Q: A tyrosine on one of the target's helices stands out in this site, touched by all three CDR loops of a nanobody. The target is a CoA-binding domain-containing protein from Bacteroidota.

Target sequence: METSNDKKLTVVLGASPNPERYSNMAVNRLKAKGHPVVAIGKRAATIGDTPVITDHPSLEKVDTVTMYLNPLAQKEYYDYILQLQPRRIIFNPGAENEELEQIAREHNIQPVEACTLVMLSTGQF

Starting nanobody: QLQLVESGGGLVQAGGSMRLSCAASRNSDIAIMGWHRQAPGKQRELVAKIGFDFTNYADSVKGRFTISRDNTKNTVYLQMNSLKVEDTAVYYCAASTFVDDGPYWGQGTQVTVSS

Predicted starting complex, target first:
């Protein structure tokens, strides 16, 4: 299995300092694979040496938003995601959101229903 | 909304074996399943957990217990071999979903190891 050499700036929405959460594992594995990560969560924290921030910074050339929030919690991020203009949004299992997926398509953002960890492990990220 | 149902507990002699099962009411958004235990007067502690591509065990059970998951049946198993009296506890199934909610717990099943 080959992995891409492209570094994909990835915003993790719903990042958690709890090592039992897949959003925590996603931050670590993205970094281990060489992808720059911005981790955004509900409370300021750290994941290894990566800060979990609560503000919504302007970022350039965001490739991927990986979604770890349920659809209700996603609503407060719609405007921010559109501001980021990522190439794609990965909706992890349980995060699927028809409303945001439609908004994404209308703004040329690719909605992807998949597990980010599986994509990283199989070279499909 | 996610329901976890344990089975397989009971009484066993030291040195014996026992297999616990935990069935989940759904599977599509479950990221990690595992087993914790709580002995009388003690805090609940991790025994074993299984994710997409990893397993973890408490040091006290390594080499004796094996966790496995049957994705077709939404079920996680704990095979417990070479049981010791100190393994006596209520064993709880636990699950975490991909999104930031939970964790979810089963009702618990008693395991009693007699000398």
């Amino acid at each position: 299995m080959e992995t891409s050499n492209d570094k994909k700036l990835t915003v993790v929405l719903g990042a958690s300092p709890n090592p039992e959460r897949y959003s925590n594992m996603a931050v670590n594995r993205l970094k281990a694979k060489g992808h720059p990560v911005v981790a955004i969560g509900k409370r300021a924290a750290t994941i290894g040496d990566t800060p979990v921030i609560t503000d919504h910074p302007s970022l350039e050339k965001v490739d991927t938003v990986t979604m770890y929030l349920n659809p209700l919690a996603q609503k407060e991020y719609y405007d921010y995601i559109l501001q980021l203009q990522p190439r794609r949004i990965i909706f992890n299992p349980g995060a699927e959101n028809e409303e945001l997926e439609q908004i994404a398509r209308e703004h040329n953002i690719q909605p992807v229903e998949a597990c980010t960890l599986v994509m990283l492990s199989t070279g499909q990220f | 909304q996610l329901q976890l149902v344990e089975s397989g507990g009971g009484l066993v002699q030291a040195g014996g074996s026992m297999r616990l099962s935990c069935a989940a009411s759904r599977n599509s958004d479950i990221a990690i399943m595992g087993w914790h235990r709580q002995a009388p007067g003690k805090q609940r502690e991790l025994v074993a957990k299984i994710g997409f591509d990893f397993t973890n065990y408490a040091d006290s059970v390594k080499g004796r217990f094996t966790i496995s998951r049957d994705n077709t049946k939404n079920t996680v198993y704990l095979q417990m071999n070479s049981l010791k009296v100190e393994d006596t506890a209520v064993y709880y199934c636990a699950a975490s979903t991909f999104v930031d909610d939970g964790p979810y717990w089963g009702q618990g099943t008693q395991v009693t190891v007699s000398s």

How do they meet?

A: Binder residues Ala31, Ile32, Phe52 and Phe98 surround that tyrosine, target Tyr22, while salt bridges reach target Glu20, Arg21 and Arg29. Numbering is sequential along each chain, not an antibody scheme. All structures and outcomes here are computed predictions, plausible but unconfirmed by measurement.

Q: What does Val99Thr/Asp100Ser do in the binder's CDR3?

A: Predicted affinity is lower. Val99 originally rests against target Tyr68, Leu69, Gly94 and Ala95, while Asp100 pairs with target Arg21 and bonds backbone to backbone with Tyr68. The variant has no reliable placement, so its new contacts are unknown.

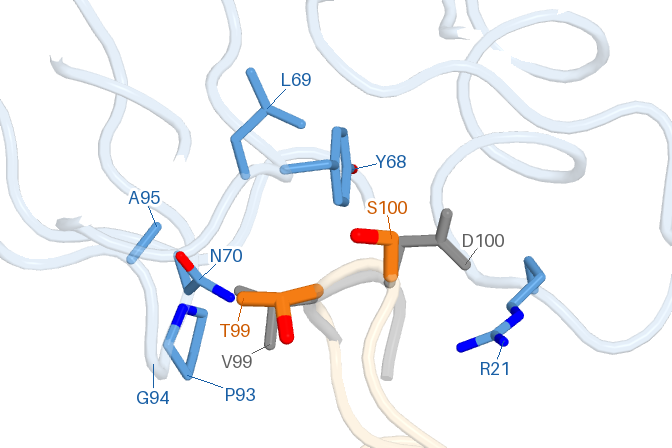
Val99Thr/Asp100Ser near target Arg21 and Tyr68, with old side chains gray, new ones orange and target residues blue. Here and below, any dashes link polar atoms that lie close in one sampled model; a bond that most other predictions lack is treated as absent in the text.

Q: And Asp53Trp/Asp100Ile?

A: This is a poorer predicted binder, with an uncertain pose. Hydrophobic side chains replace the acids paired with target Arg29 and Arg21, plausibly a poor match for those positive charges.

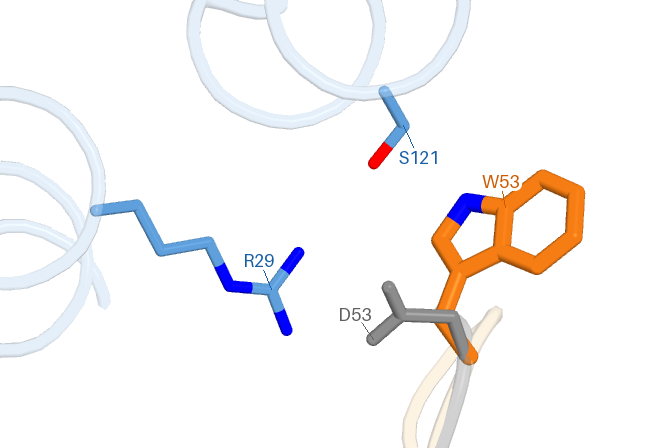
Asp53Trp, overlaid on the earlier pose, near target Arg29 and Ser121.

Q: What about Asp101Trp alone?

A: Computed binding goes down, and no dependable pose emerges. Asp101 hydrogen-bonds to target Arg21 through its backbone, which tryptophan could also do, so added bulk or lost charge is the likelier cause.

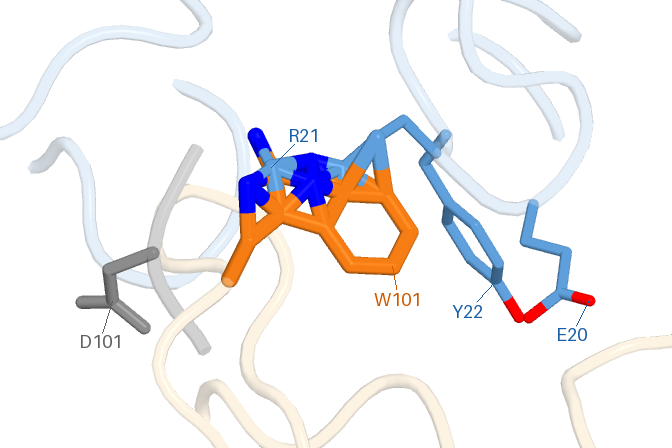
Asp101Trp beside target Glu20, Arg21 and Tyr22.

Q: How does Ser96Thr/Gly102Gln fare?

A: The modelled interface improves, making this the incumbent, the best design so far and the base for further edits. Position 96 still grazes target Glu20, and position 102 loses its faint contact with target Arg21. Binder Asp100 even loses its salt bridge and backbone bond, so contacts do not explain the gain.

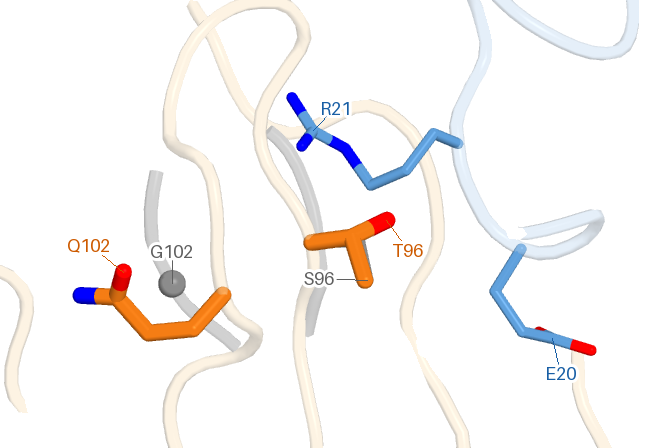
Ser96Thr/Gly102Gln beside target Glu20 and Arg21.

Q: What comes of Asp29His/Val99Gln?

A: Predicted affinity is far lower, and the pose is unresolved. In the incumbent, Asp29 lies against target Pro93, and Val99 nestles between the target loops carrying Tyr68 and Gly94. Glutamine may be too long there, though either edit could be responsible.

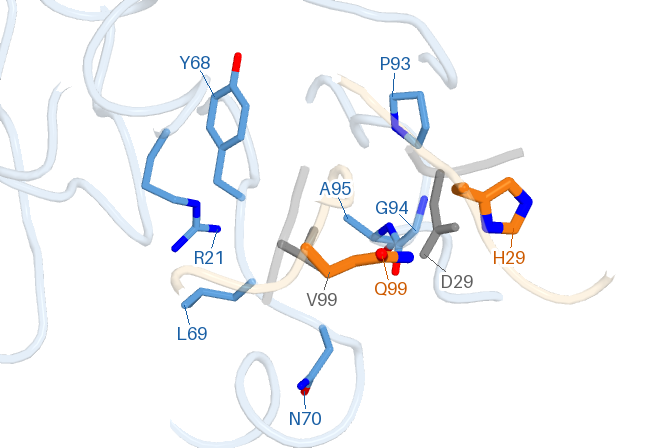
Asp29His/Val99Gln, overlaid on the earlier pose, near target Tyr68, Pro93 and Gly94.

Q: And Phe98Tyr?

A: It is predicted to stabilize the complex and is kept. Both rings contact target Tyr22, Pro93 and Cys115, and the backbone bond to target Arg21 persists, while binder Phe52 loses touch with target Ser121. The added hydroxyl may suit a partly polar environment, but no new hydrogen bond accounts for the gain.

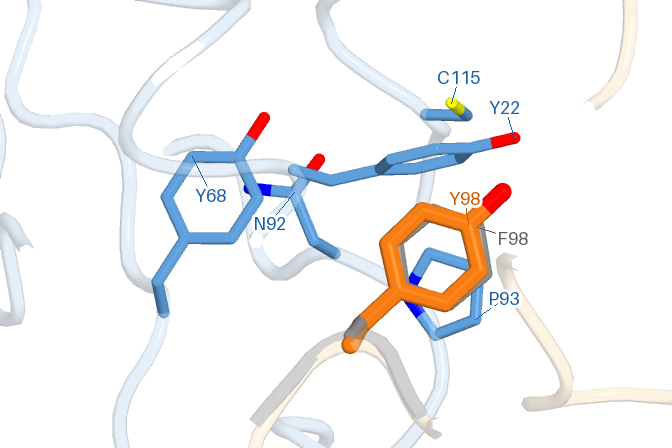
Phe98Tyr among target Tyr22, Asn92, Pro93 and Cys115.

Q: What happens with Ala31Phe/Tyr98Ile?

A: The modelled interface deteriorates sharply, leaving no trustworthy pose. Both original residues press against target Tyr22. Phenylalanine may crowd alanine's small space, while isoleucine lacks the flat aromatic face of Tyr98.

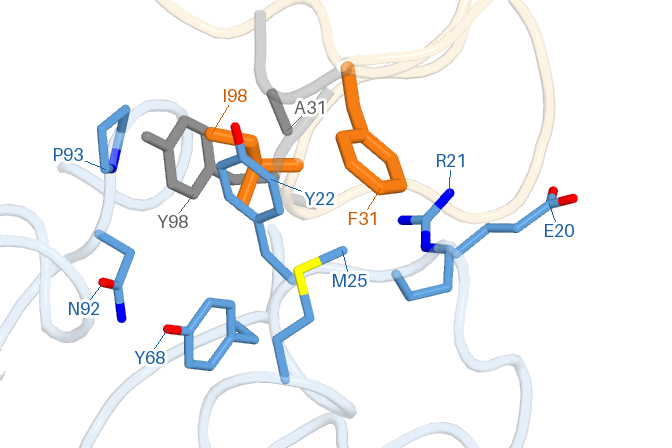
Ala31Phe/Tyr98Ile around target Tyr22, Met25 and Pro93.

Q: How about Val99Ile/Gln102Gly?

A: Computed binding goes down. Ile99 keeps most of valine's contacts but loses target Leu69, and Gly102 brushes target Arg21. Binder Asp100 now leans on that arginine, but Tyr98 loses its backbone bond to it, and Asp101 loses salt bridges to target Arg21 and Lys42. This suggests an unfavorable shift in CDR3.

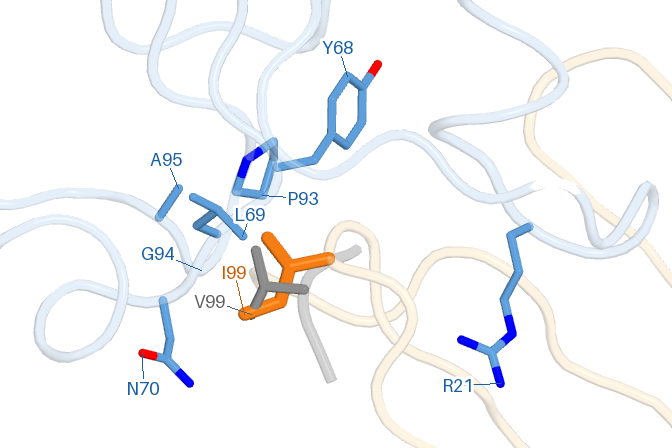
Val99Ile near target Tyr68, Leu69 and Gly94.

Q: What does Asp29Lys/Asp53Gly give?

A: A much poorer predicted binder, whose placement is unclear. One edit reverses the charge beside target Pro93, and the other removes the carboxylate paired with target Arg29. Either could be costly.

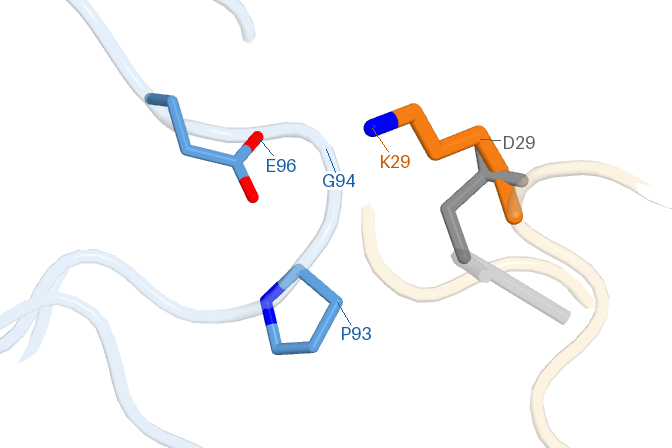
Asp29Lys near target Pro93, Gly94 and Glu96.

Q: And Phe52Val/Asp100Glu?

A: Predicted affinity is higher, and this variant becomes the incumbent. Val52 keeps the backbone bond to target Tyr22 and the packing with Tyr22 and Val118, but loses target Leu117. Glu100 only skims target Arg21, much as aspartate does. New hydrogen bonds join binder Asp53 to target Ser121 and the binder's Val99 backbone to Arg21. A smaller residue at 52 may let its neighbors settle, although the edits are not separated.

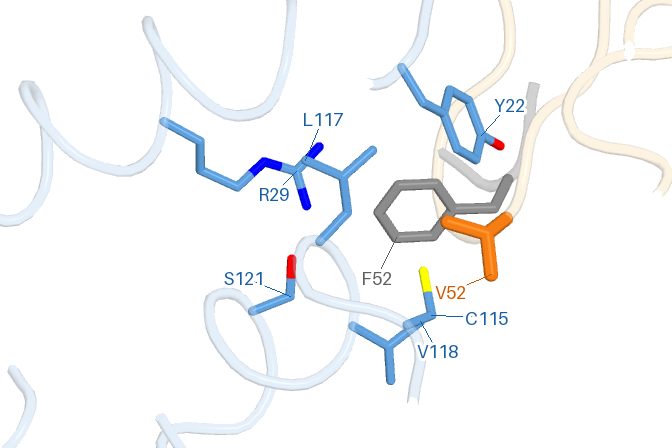
Phe52Val among target Tyr22, Leu117, Val118 and Ser121.

Q: What follows from Ala31Asp/Glu100Gln?

A: The pair is predicted to destabilize the complex greatly, and its contacts cannot be assigned. Ala31 sits against target Tyr22, where burying a carboxylate would probably be expensive. Glutamine also removes a negative charge near target Arg21.

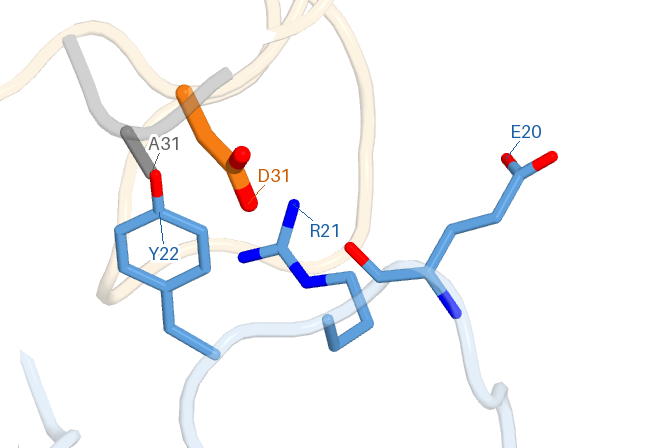
Ala31Asp beside target Glu20, Arg21 and Tyr22.

Q: How does Asp53Val/Phe54Leu do in CDR2?

A: Computed binding goes down steeply, with no settled pose. Valine cannot reproduce Asp53's salt bridge to target Arg29 or its hydrogen bond to target Ser121. Leucine may also cover target Tyr22 and Met25 less well than the Phe54 ring.

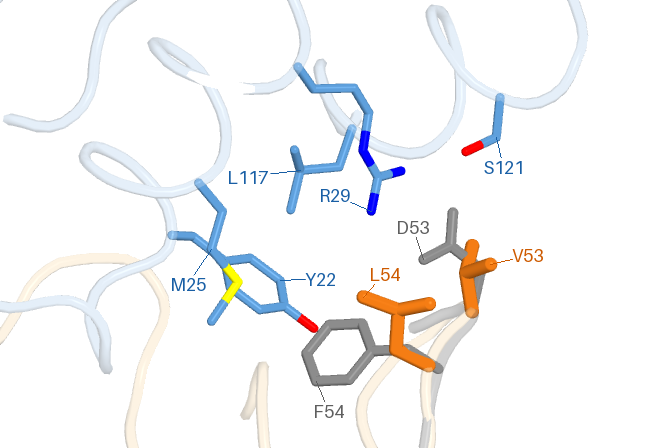
Asp53Val/Phe54Leu, overlaid on the earlier pose, near target Tyr22, Met25 and Arg29.

Q: What about Val99Thr/Pro103Asn?

A: This is a better predicted binder, and both edits carry forward. Thr99, shaped much like valine, retains its packing and adds target Asn70, though its backbone bond to target Arg21 disappears. Asn103 hydrogen-bonds to that arginine, whereas proline has no lasting contact, and binder Val52 gains target Cys115. Threonine also appears in the poorer Val99Thr/Asp100Ser variant, so the accompanying residues seem to matter.

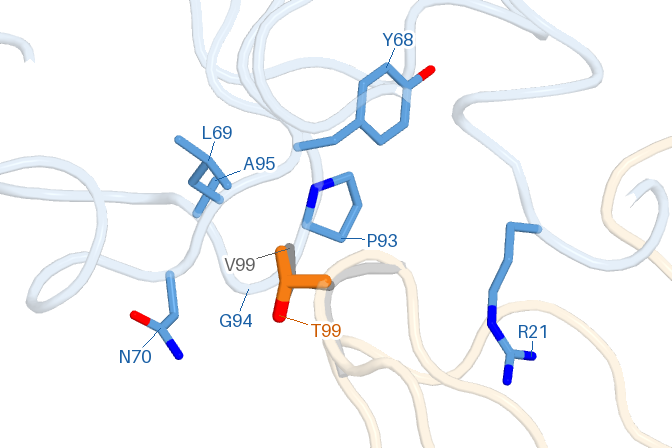
Val99Thr near target Tyr68, Asn70 and Gly94.

Q: And Ile32Val/Phe54Tyr?

A: Predicted affinity is much lower. Val32 still touches target Tyr22, but Tyr54 loses that ring and keeps only target Met25, while binder Val52 loses target Cys115. Even conservative edits apparently can loosen this cluster.

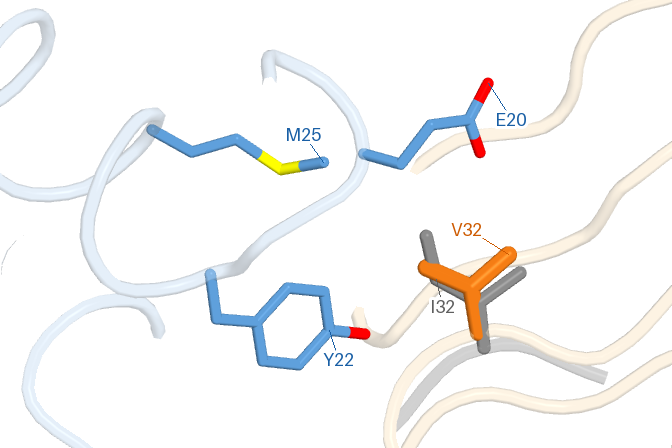
Ile32Val beside target Glu20, Tyr22 and Met25.

Q: What is the effect of Val52Tyr/Thr99Asp?

A: The modelled interface deteriorates badly, and the nanobody's position is uncertain. Tyrosine may overfill valine's place among target Tyr22, Cys115, Leu117 and Val118. Aspartate brings a charge to where Thr99 meets only uncharged target residues.

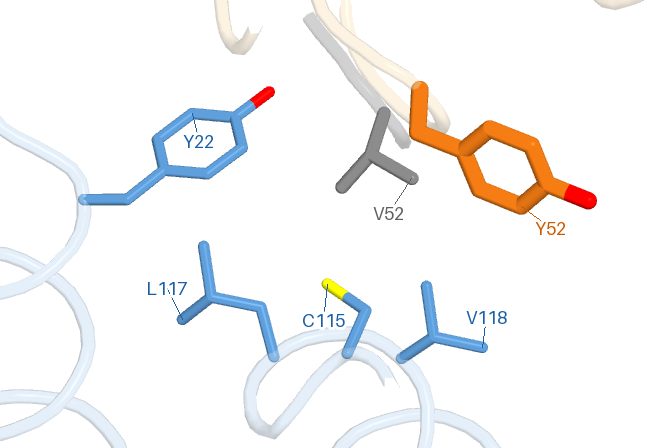
Val52Tyr, overlaid on the earlier pose, near target Tyr22, Leu117 and Val118.

Q: How does Gly51Leu/Asn103Tyr turn out?

A: It is a far poorer predicted binder, with no clear docking arrangement. Gly51 lies just within reach of target Tyr22 and may have no room for a side chain. Tyrosine also replaces the amide that bonds to target Arg21.

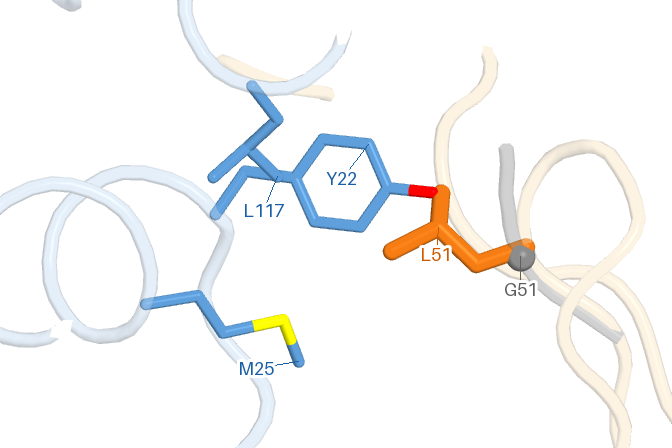
Gly51Leu, overlaid on the earlier pose, near target Tyr22, Met25 and Leu117.

Q: And Val52Phe/Tyr98Phe?

A: Computed binding goes down a long way. Phe52 adds target Arg29 and Ser121 but loses Cys115, while Phe98 keeps tyrosine's contacts. Binder Asp29 regains target Pro93, and binder Phe54 loses target Tyr22. The contacts hardly explain so large a drop, but its direction agrees with the earlier gains on replacing these phenylalanines.

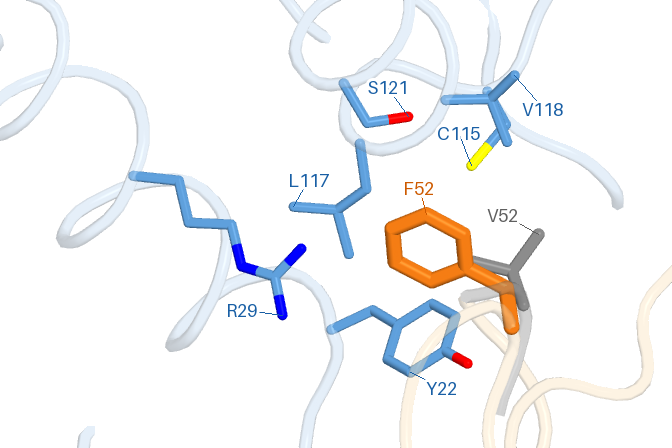
Val52Phe among target Tyr22, Arg29, Cys115 and Ser121.

Q: Which design is best overall?

A: The incumbent carrying Phe52Val/Ser96Thr/Phe98Tyr/Val99Thr/Asp100Glu/Gly102Gln/Pro103Asn. Its predicted affinity is far higher than the starting nanobody's, and its interface is modelled with confidence.

Final sequence: QLQLVESGGGLVQAGGSMRLSCAASRNSDIAIMGWHRQAPGKQRELVAKIGVDFTNYADSVKGRFTISRDNTKNTVYLQMNSLKVEDTAVYYCAATTYTEDQNYWGQGTQVTVSS

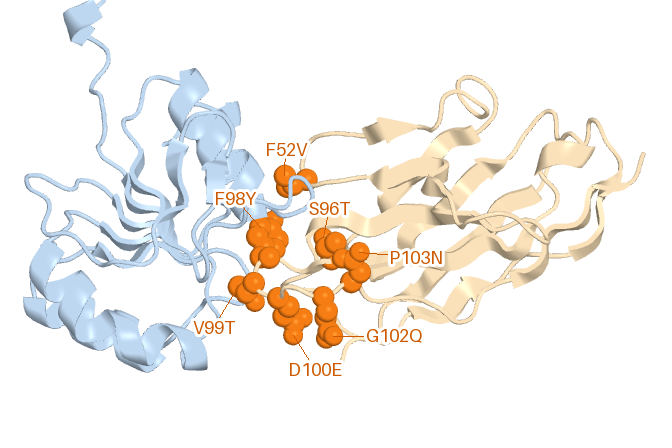
The final complex, with the target pale blue, the binder pale orange and side chains that differ from the start as orange spheres.

Q: What does this target want from a binder?

A: The predictions favor a close fit around target Tyr22: small Ala31, aliphatic Ile32, compact Val52, and aromatic Phe54 and Tyr98. Only Phe98Tyr shows a benefit in isolation, so the other preferences here are inferred from paired edits.

Around that core, they favor polar partners for the target's charges. Binder Lys49 pairs with target Glu20, and an acid at binder position 53 serves target Arg29 and Ser121. Target Arg21 hydrogen-bonds to binder Asn103 and the backbone of Asp101, while its original salt bridge to position 100 appears dispensable. A small, branched, uncharged residue at binder position 99 suits the target loops around Tyr68 and Gly94.

The predictions argue against variants that add bulk at binder positions 31, 51, 52 or 101, put a charge at 31 or 99, lengthen 99, remove the acid at 53, or give up the rings at 54 and 98.